# Fitting a nanobody to a Pseudomonas UPF0125 protein

The surface this nanobody covers is a patch of short strands and neighbouring loops, where exposed backbone and hydrophobic side chains lie among charged residues. It belongs to the UPF0125 protein PSAKL28_07120 from Pseudomonas. Every structure and binding outcome here is a computational prediction, with no experiment behind it.

Target sequence: MLSVSGPNNLRVEVVYATAERQWLLAVDVAPGTTLREAVRLSGIAEQVPGLDVGACPLGIFGKVVNEAAQQAVAEGDRIELYRPLLIDPKEVRKQRAAKVARVFKKAKR

Starting nanobody: DVQLVESGGGLVQPGGSLRLSCAASESISSYLVMAWYRQGPGEQRELVAVIYLNGNTEYADSVKGRFTISRDNAKNMVYLLMSNLRPEDTAVYYCNRGLLGPWGQGTQVTVSS

Residues are numbered sequentially along each chain, without an antibody numbering scheme. At the start, the binder's CDR1 lies against the target's Gly62, Lys63, Val64 and Tyr82, CDR2 reaches Arg83, and CDR3 meets Val15, Phe61, Arg78 and Glu80. Each variant is built on the running best and compared with it. All mutations are in the binder.

## 1. Gly98Lys

Gly98Lys, in CDR3, gives a predicted loss. The glycine only grazes the target's Gly62 and Glu80, and with lysine the binder has no reliable modelled placement. There may be too little room for a long side chain, even with an acidic residue nearby.

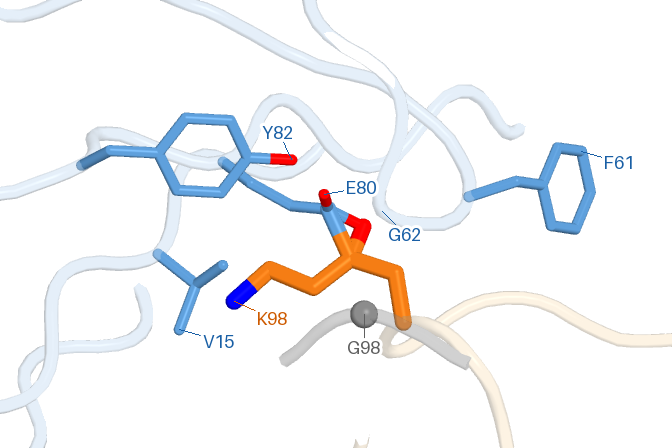
Gly98Lys near the target's Phe61, Gly62 and Glu80, with the old residue gray, the new one orange and target residues blue. The close-ups each come from a single predicted structure, whose polar contacts are dashed; some don't hold up in repeat predictions, and the text doesn't count them.

## 2. Tyr31Lys, Leu100Ile, Gly101Leu

Together, Tyr31Lys, Leu100Ile and Gly101Leu bring a predicted loss. Originally, Tyr31 rests on the target's Gly62 and Lys63, Leu100 on Val15 and Gln22, and Gly101 skims Phe61 and Arg78. The variant's position is uncertain, so charge repulsion from Lys63 and crowding in CDR3 are only possibilities.

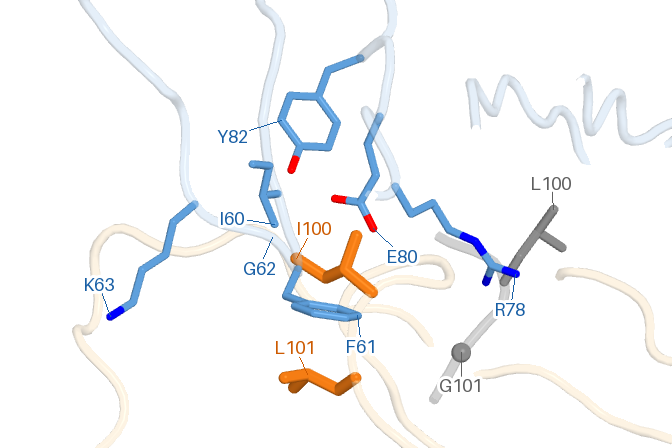
Leu100Ile and Gly101Leu overlaid on the earlier pose, near the target's Phe61, Arg78 and Glu80.

## 3. Glu58Asp

Glu58Asp leaves predicted binding about the same. The shorter CDR2 side chain stops packing against the target's Arg83 but keeps the salt bridge, suggesting that charge matters more than length here. Glu58 stays.

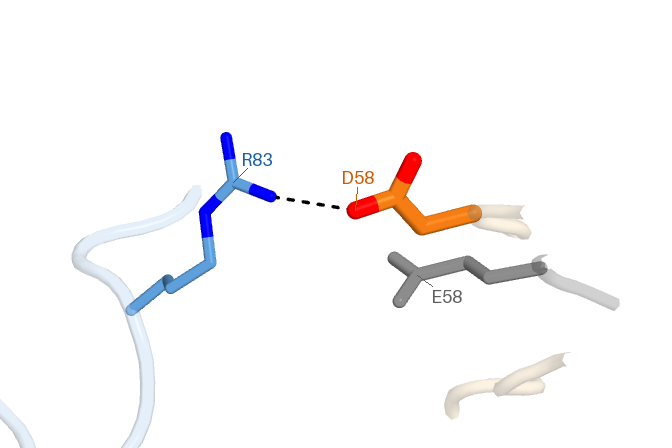
Glu58Asp beside the target's Arg83.

## 4. Tyr52Trp, Arg97Trp, Pro102Gly

A predicted loss follows Tyr52Trp, Arg97Trp and Pro102Gly. In the running best, Tyr52 brushes the target's Arg83, Arg97 and Pro102 lean on Phe61, and Arg97 makes a backbone hydrogen bond with Gly62. No dependable complex emerges for the variant. Two bulky rings and a looser CDR3 could each contribute.

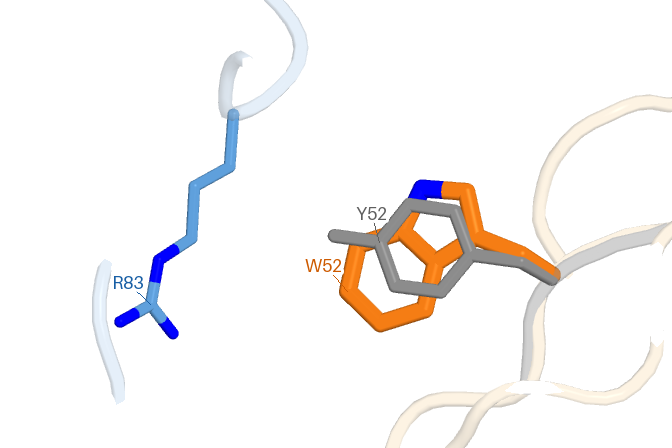
Tyr52Trp overlaid on the earlier pose, beside the target's Arg83.

## 5. Ser30Asn

Ser30Asn makes no real difference to predicted binding. Serine lies against the target's Lys63, whereas asparagine only grazes Gly62 and Lys63. That CDR1 contact seems dispensable, and the starting design remains the running best.

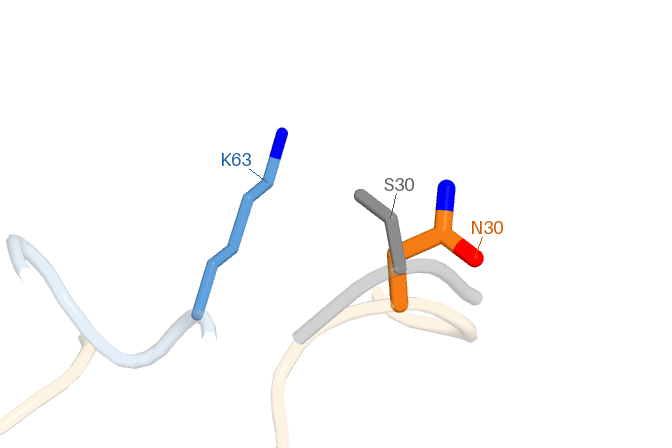
Ser30Asn next to the target's Lys63.

## 6. Ser30Asn, Leu32Tyr, Asn56Asp

Combining Ser30Asn, Leu32Tyr and Asn56Asp yields a predicted gain, and all three carry forward. Like leucine, Tyr32 packs against the target's Val64 and Tyr82 and shares a backbone hydrogen bond with Gly62. It also reaches Pro57 and Leu85 and hydrogen-bonds to the backbone of Arg83 and Leu85. Tyrosine suits such a spot, with a ring for the hydrophobic surface and a hydroxyl for the backbone beyond.

The binder's Asp56 trades a hydrogen bond to the target's Gln95 for a salt bridge with Arg83. The binder's Tyr52 and Asn54 settle against the target's Leu85, while framework Arg45 loses its bond to Gln22. Ser30Asn was neutral alone, which points to the other two mutations without separating them.

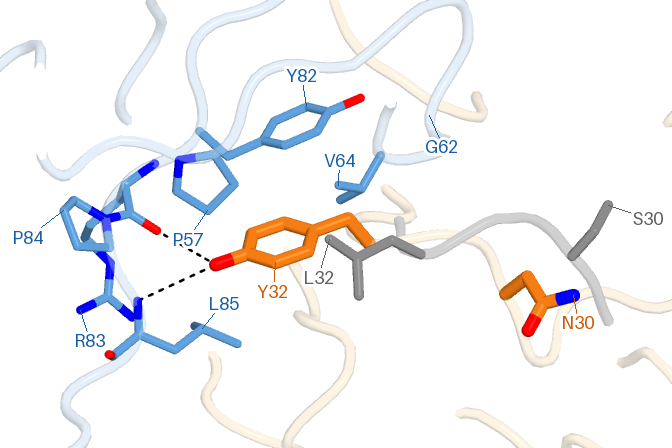
Leu32Tyr and Ser30Asn, with target residues including Pro57, Val64, Tyr82, Arg83 and Leu85.

## 7. Val33Leu, Leu53Phe, Leu100Ala

Val33Leu, Leu53Phe and Leu100Ala produce a predicted gain and join the running best. Position 33 keeps its contact with the target's Tyr82. Phe53 reaches the target's Leu85, where leucine had no lasting contact. Ala100 gives up the target's Gln22 and a backbone hydrogen bond to Arg78, but nestles against Val15 and Arg78. Extra hydrophobic cover and a less crowded CDR3 are both plausible reasons.

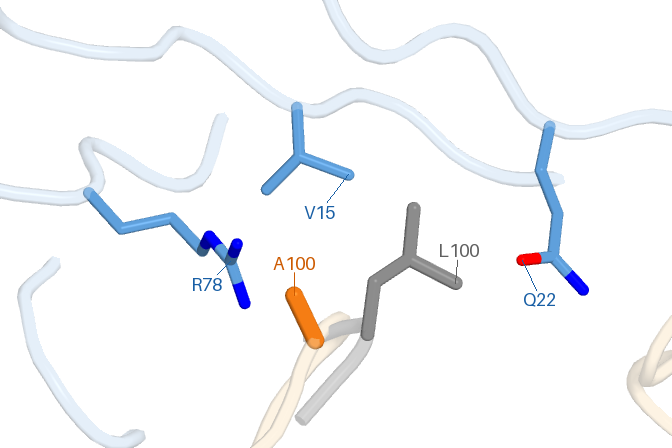
Leu100Ala among the target's Val15, Gln22 and Arg78.

## 8. Tyr31Phe, Glu58Asp, Pro102Lys

With Tyr31Phe, Glu58Asp and Pro102Lys comes a large predicted loss. Phe31 still covers the target's Gly62 and Lys63, but Asp58 loses the salt bridge to Arg83, and Lys102 lacks proline's contact with Phe61. Aspartate held that bridge in variant 3, so its reach may depend on the surrounding residues.

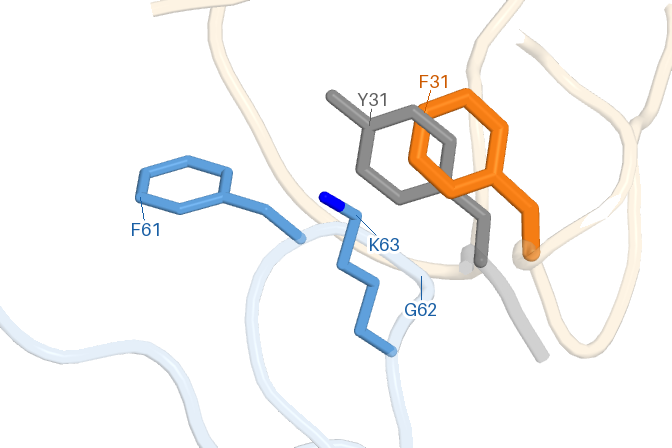
Tyr31Phe beside the target's Phe61, Gly62 and Lys63.

## 9. Pro102Lys

On its own, Pro102Lys is a predicted gain and is kept. Lysine now packs against the target's Phe61 as proline did, probably using its hydrocarbon stem. The binder's Ala100 also meets that ring, and its Leu99 gains a backbone hydrogen bond to the target's Arg78 while leaving Tyr82. Removing the rigid proline may let CDR3 settle better. Variant 8's loss therefore likely came from the other mutations or their combination with this one.

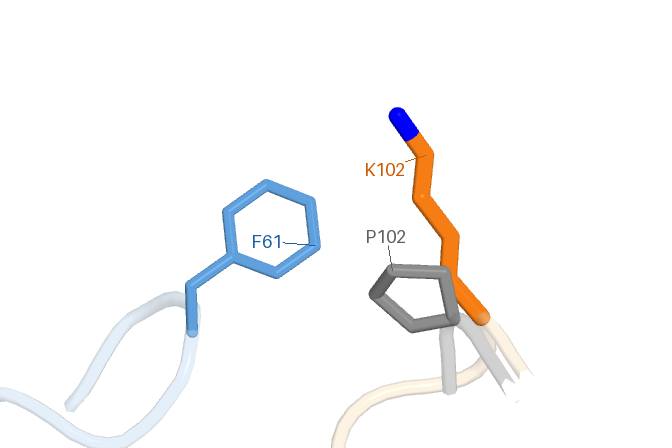
Pro102Lys at the target's Phe61.

## 10. Tyr31Thr, Tyr32Phe, Gly101Arg

Tyr31Thr, Tyr32Phe and Gly101Arg cause a large predicted loss. Thr31 no longer reaches the target's Lys63. Phe32 preserves the ring's packing but has no hydroxyl to bond with the target's Arg83 backbone. Arg101 gains a salt bridge to the target's Glu13 and a hydrogen bond to Gly76, yet crowds the positively charged Arg78, and the binder's Lys102 leaves Phe61. A new salt bridge does not guarantee a better design.

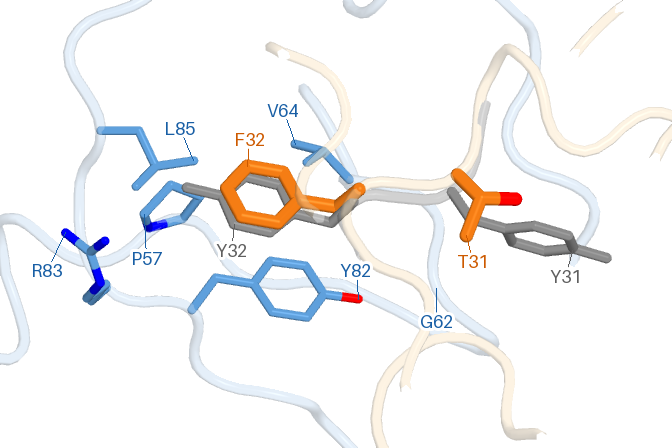
Tyr32Phe and Tyr31Thr, with the old binder overlaid on the new pose, near the target's Gly62, Tyr82 and Arg83.

## 11. Tyr32His, Tyr52Trp, Tyr59Arg

The predicted loss from Tyr32His, Tyr52Trp and Tyr59Arg is large. The smaller His32 retains the target's Gly62, Val64 and Tyr82 but misses Pro57, Leu85 and the Arg83 backbone. Trp52 packs like tyrosine but drops its hydrogen bond to the target's Arg83, while position 59 stays peripheral. Losing both bonds to that arginine may be costly.

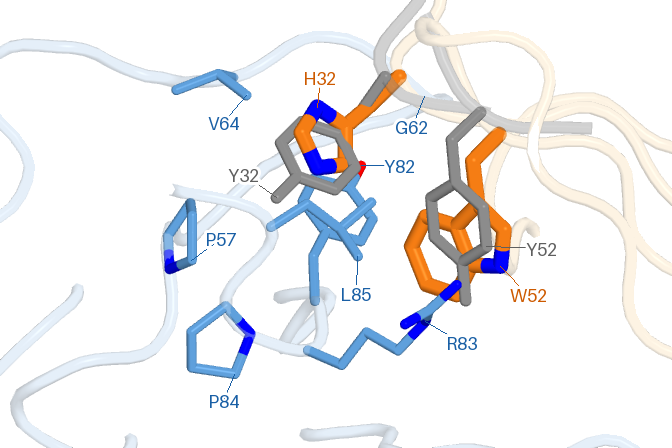
Tyr32His and Tyr52Trp around the target's Pro57, Tyr82, Arg83 and Leu85.

## 12. Tyr32Glu

Tyr32Glu alone results in a large predicted loss. Glutamate keeps the backbone bond to the target's Gly62 and contact with Val64 and Tyr82, but loses Pro57, Leu85 and the hydrogen bond to Arg83. It also puts a charge in a mostly hydrophobic spot. This single mutation is the clearest evidence for tyrosine here.

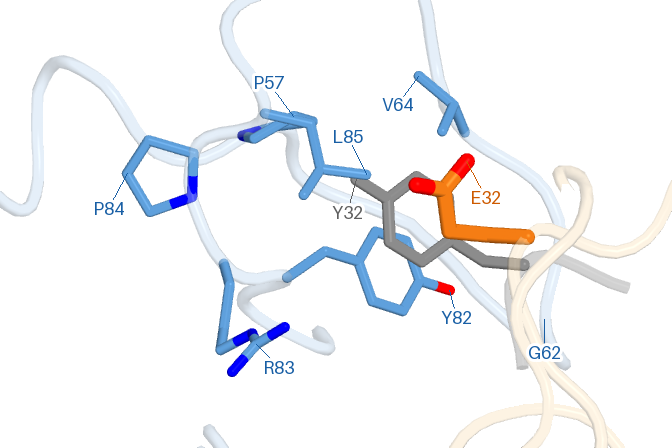
Tyr32Glu among the target's Pro57, Val64, Tyr82, Arg83 and Leu85.

## 13. Tyr31Ser, Glu58Trp, Tyr59Val

Introducing Tyr31Ser, Glu58Trp and Tyr59Val leads to a large predicted loss. Ser31 only grazes the target's Gly62 and leaves Lys63. Trp58 exchanges the salt bridge with the target's Arg83 for packing on Ala19, and Val59 loses a faint contact with that alanine. The added ring apparently cannot repay these losses.

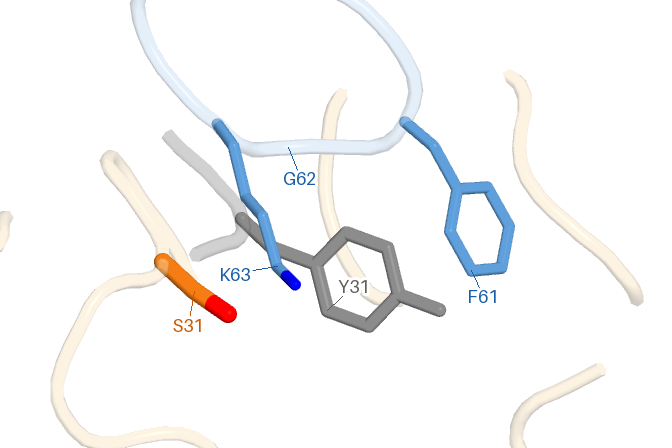
Tyr31Ser near the target's Phe61, Gly62 and Lys63.

## 14. Tyr31Phe, Tyr52Phe, Lys102Pro

Tyr31Phe, Tyr52Phe and Lys102Pro add up to a large predicted loss. Phe31 keeps tyrosine's contacts, while Phe52 holds the target's Leu85 but loses Arg83. Pro102 still touches the target's Phe61, but the extra CDR3 contacts from variant 9 disappear. Tyr31Phe has now appeared in two large losses, though never alone, and its contacts offer no explanation.

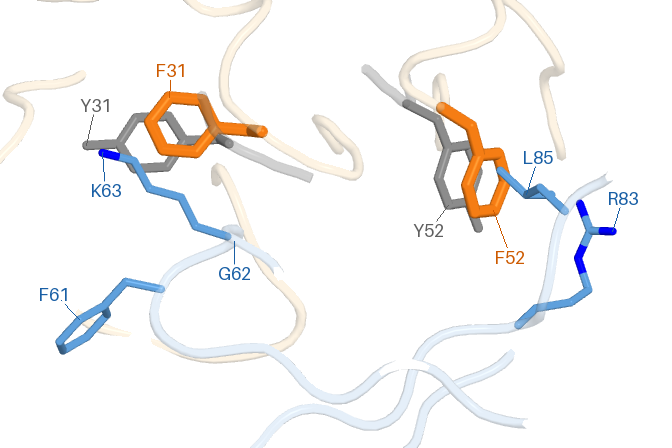
Tyr31Phe and Tyr52Phe with the target's Gly62, Lys63, Arg83 and Leu85.

## 15. Tyr32His, Leu33Tyr, Lys102Gln

For Tyr32His, Leu33Tyr and Lys102Gln, the result is a large predicted loss. They replace the well-connected Tyr32, a leucine now just skimming the target's Tyr82, and the lysine on the target's Phe61. The modelled placement is too uncertain to read new contacts, though the outcome matches the other replacements of Tyr32.

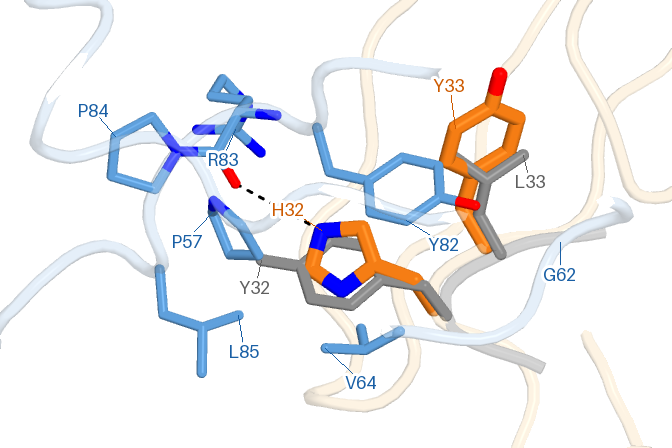
Tyr32His and Leu33Tyr near the target's Pro57, Val64, Tyr82 and Leu85.

## 16. Asn30His, Tyr31Ile, Leu99Lys

Asn30His, Tyr31Ile and Leu99Lys incur a large predicted loss. Asn30 contributes little contact, but Tyr31 covers the target's Gly62 and Lys63. Leu99 lies on the target's Val15, Tyr16, Ala17 and Glu80, with backbone bonds to Arg78 and Glu80. The variant finds no convincing position, perhaps partly because lysine suits that hydrophobic patch poorly.

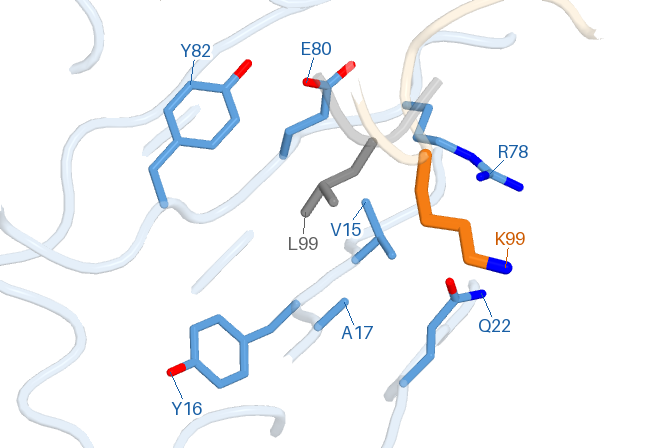
Leu99Lys overlaid on the earlier pose, near the target's Val15, Tyr16, Ala17 and Glu80.

## 17. Phe53Met

Predicted binding holds roughly steady with Phe53Met. Methionine only brushes the target's Leu85, where phenylalanine packs against it, so close contact here seems optional. Phe53 stays.

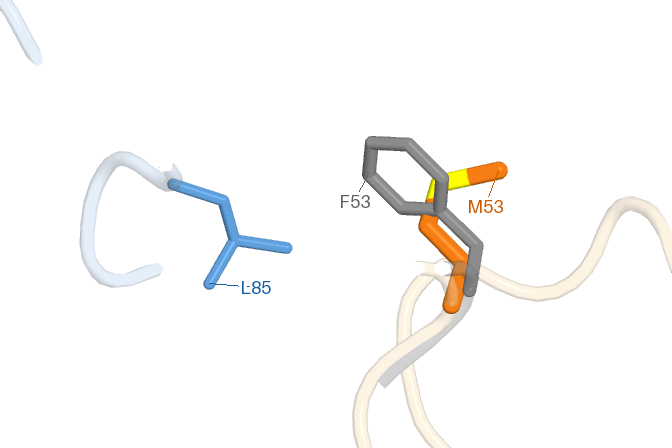
Phe53Met beside the target's Leu85.

## What this target wants

The best design overall is variant 9, carrying Ser30Asn, Leu32Tyr, Val33Leu, Leu53Phe, Asn56Asp, Leu100Ala and Pro102Lys. It shows a large predicted gain over the start, and its interface is modelled with confidence.

Final nanobody: DVQLVESGGGLVQPGGSLRLSCAASESISNYYLMAWYRQGPGEQRELVAVIYFNGDTEYADSVKGRFTISRDNAKNMVYLLMSNLRPEDTAVYYCNRGLAGKWGQGTQVTVSS

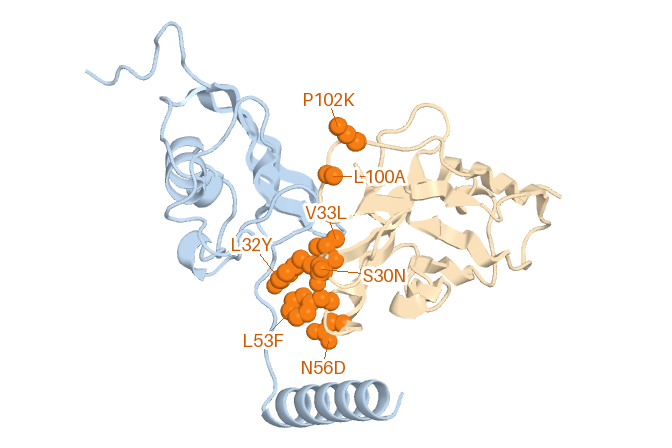
The final complex, with the target pale blue, the binder pale orange and side chains that differ from the start as orange spheres.

Most clearly, the predictions favor tyrosine at binder position 32, packing against the target's Pro57, Val64, Tyr82 and Leu85 and bonding to the backbone of Gly62 and Arg83. On evidence from combined mutations, they also favor Tyr31 over the target's Gly62 and Lys63, and Tyr52 and Glu58 as hydrogen-bonding and acidic partners for the target's Arg83.

In CDR3, the favored arrangement puts hydrophobic Leu99 on the target's strands, with Arg97, a small Ala100 and Lys102 around the target's Phe61. Binder positions 30 and 53 tolerate some change. The predictions argue against lysine in place of Gly98, proline at 102 and glutamate at 32, and more tentatively against bulk at 101 or giving up the contacts with the target's Arg83.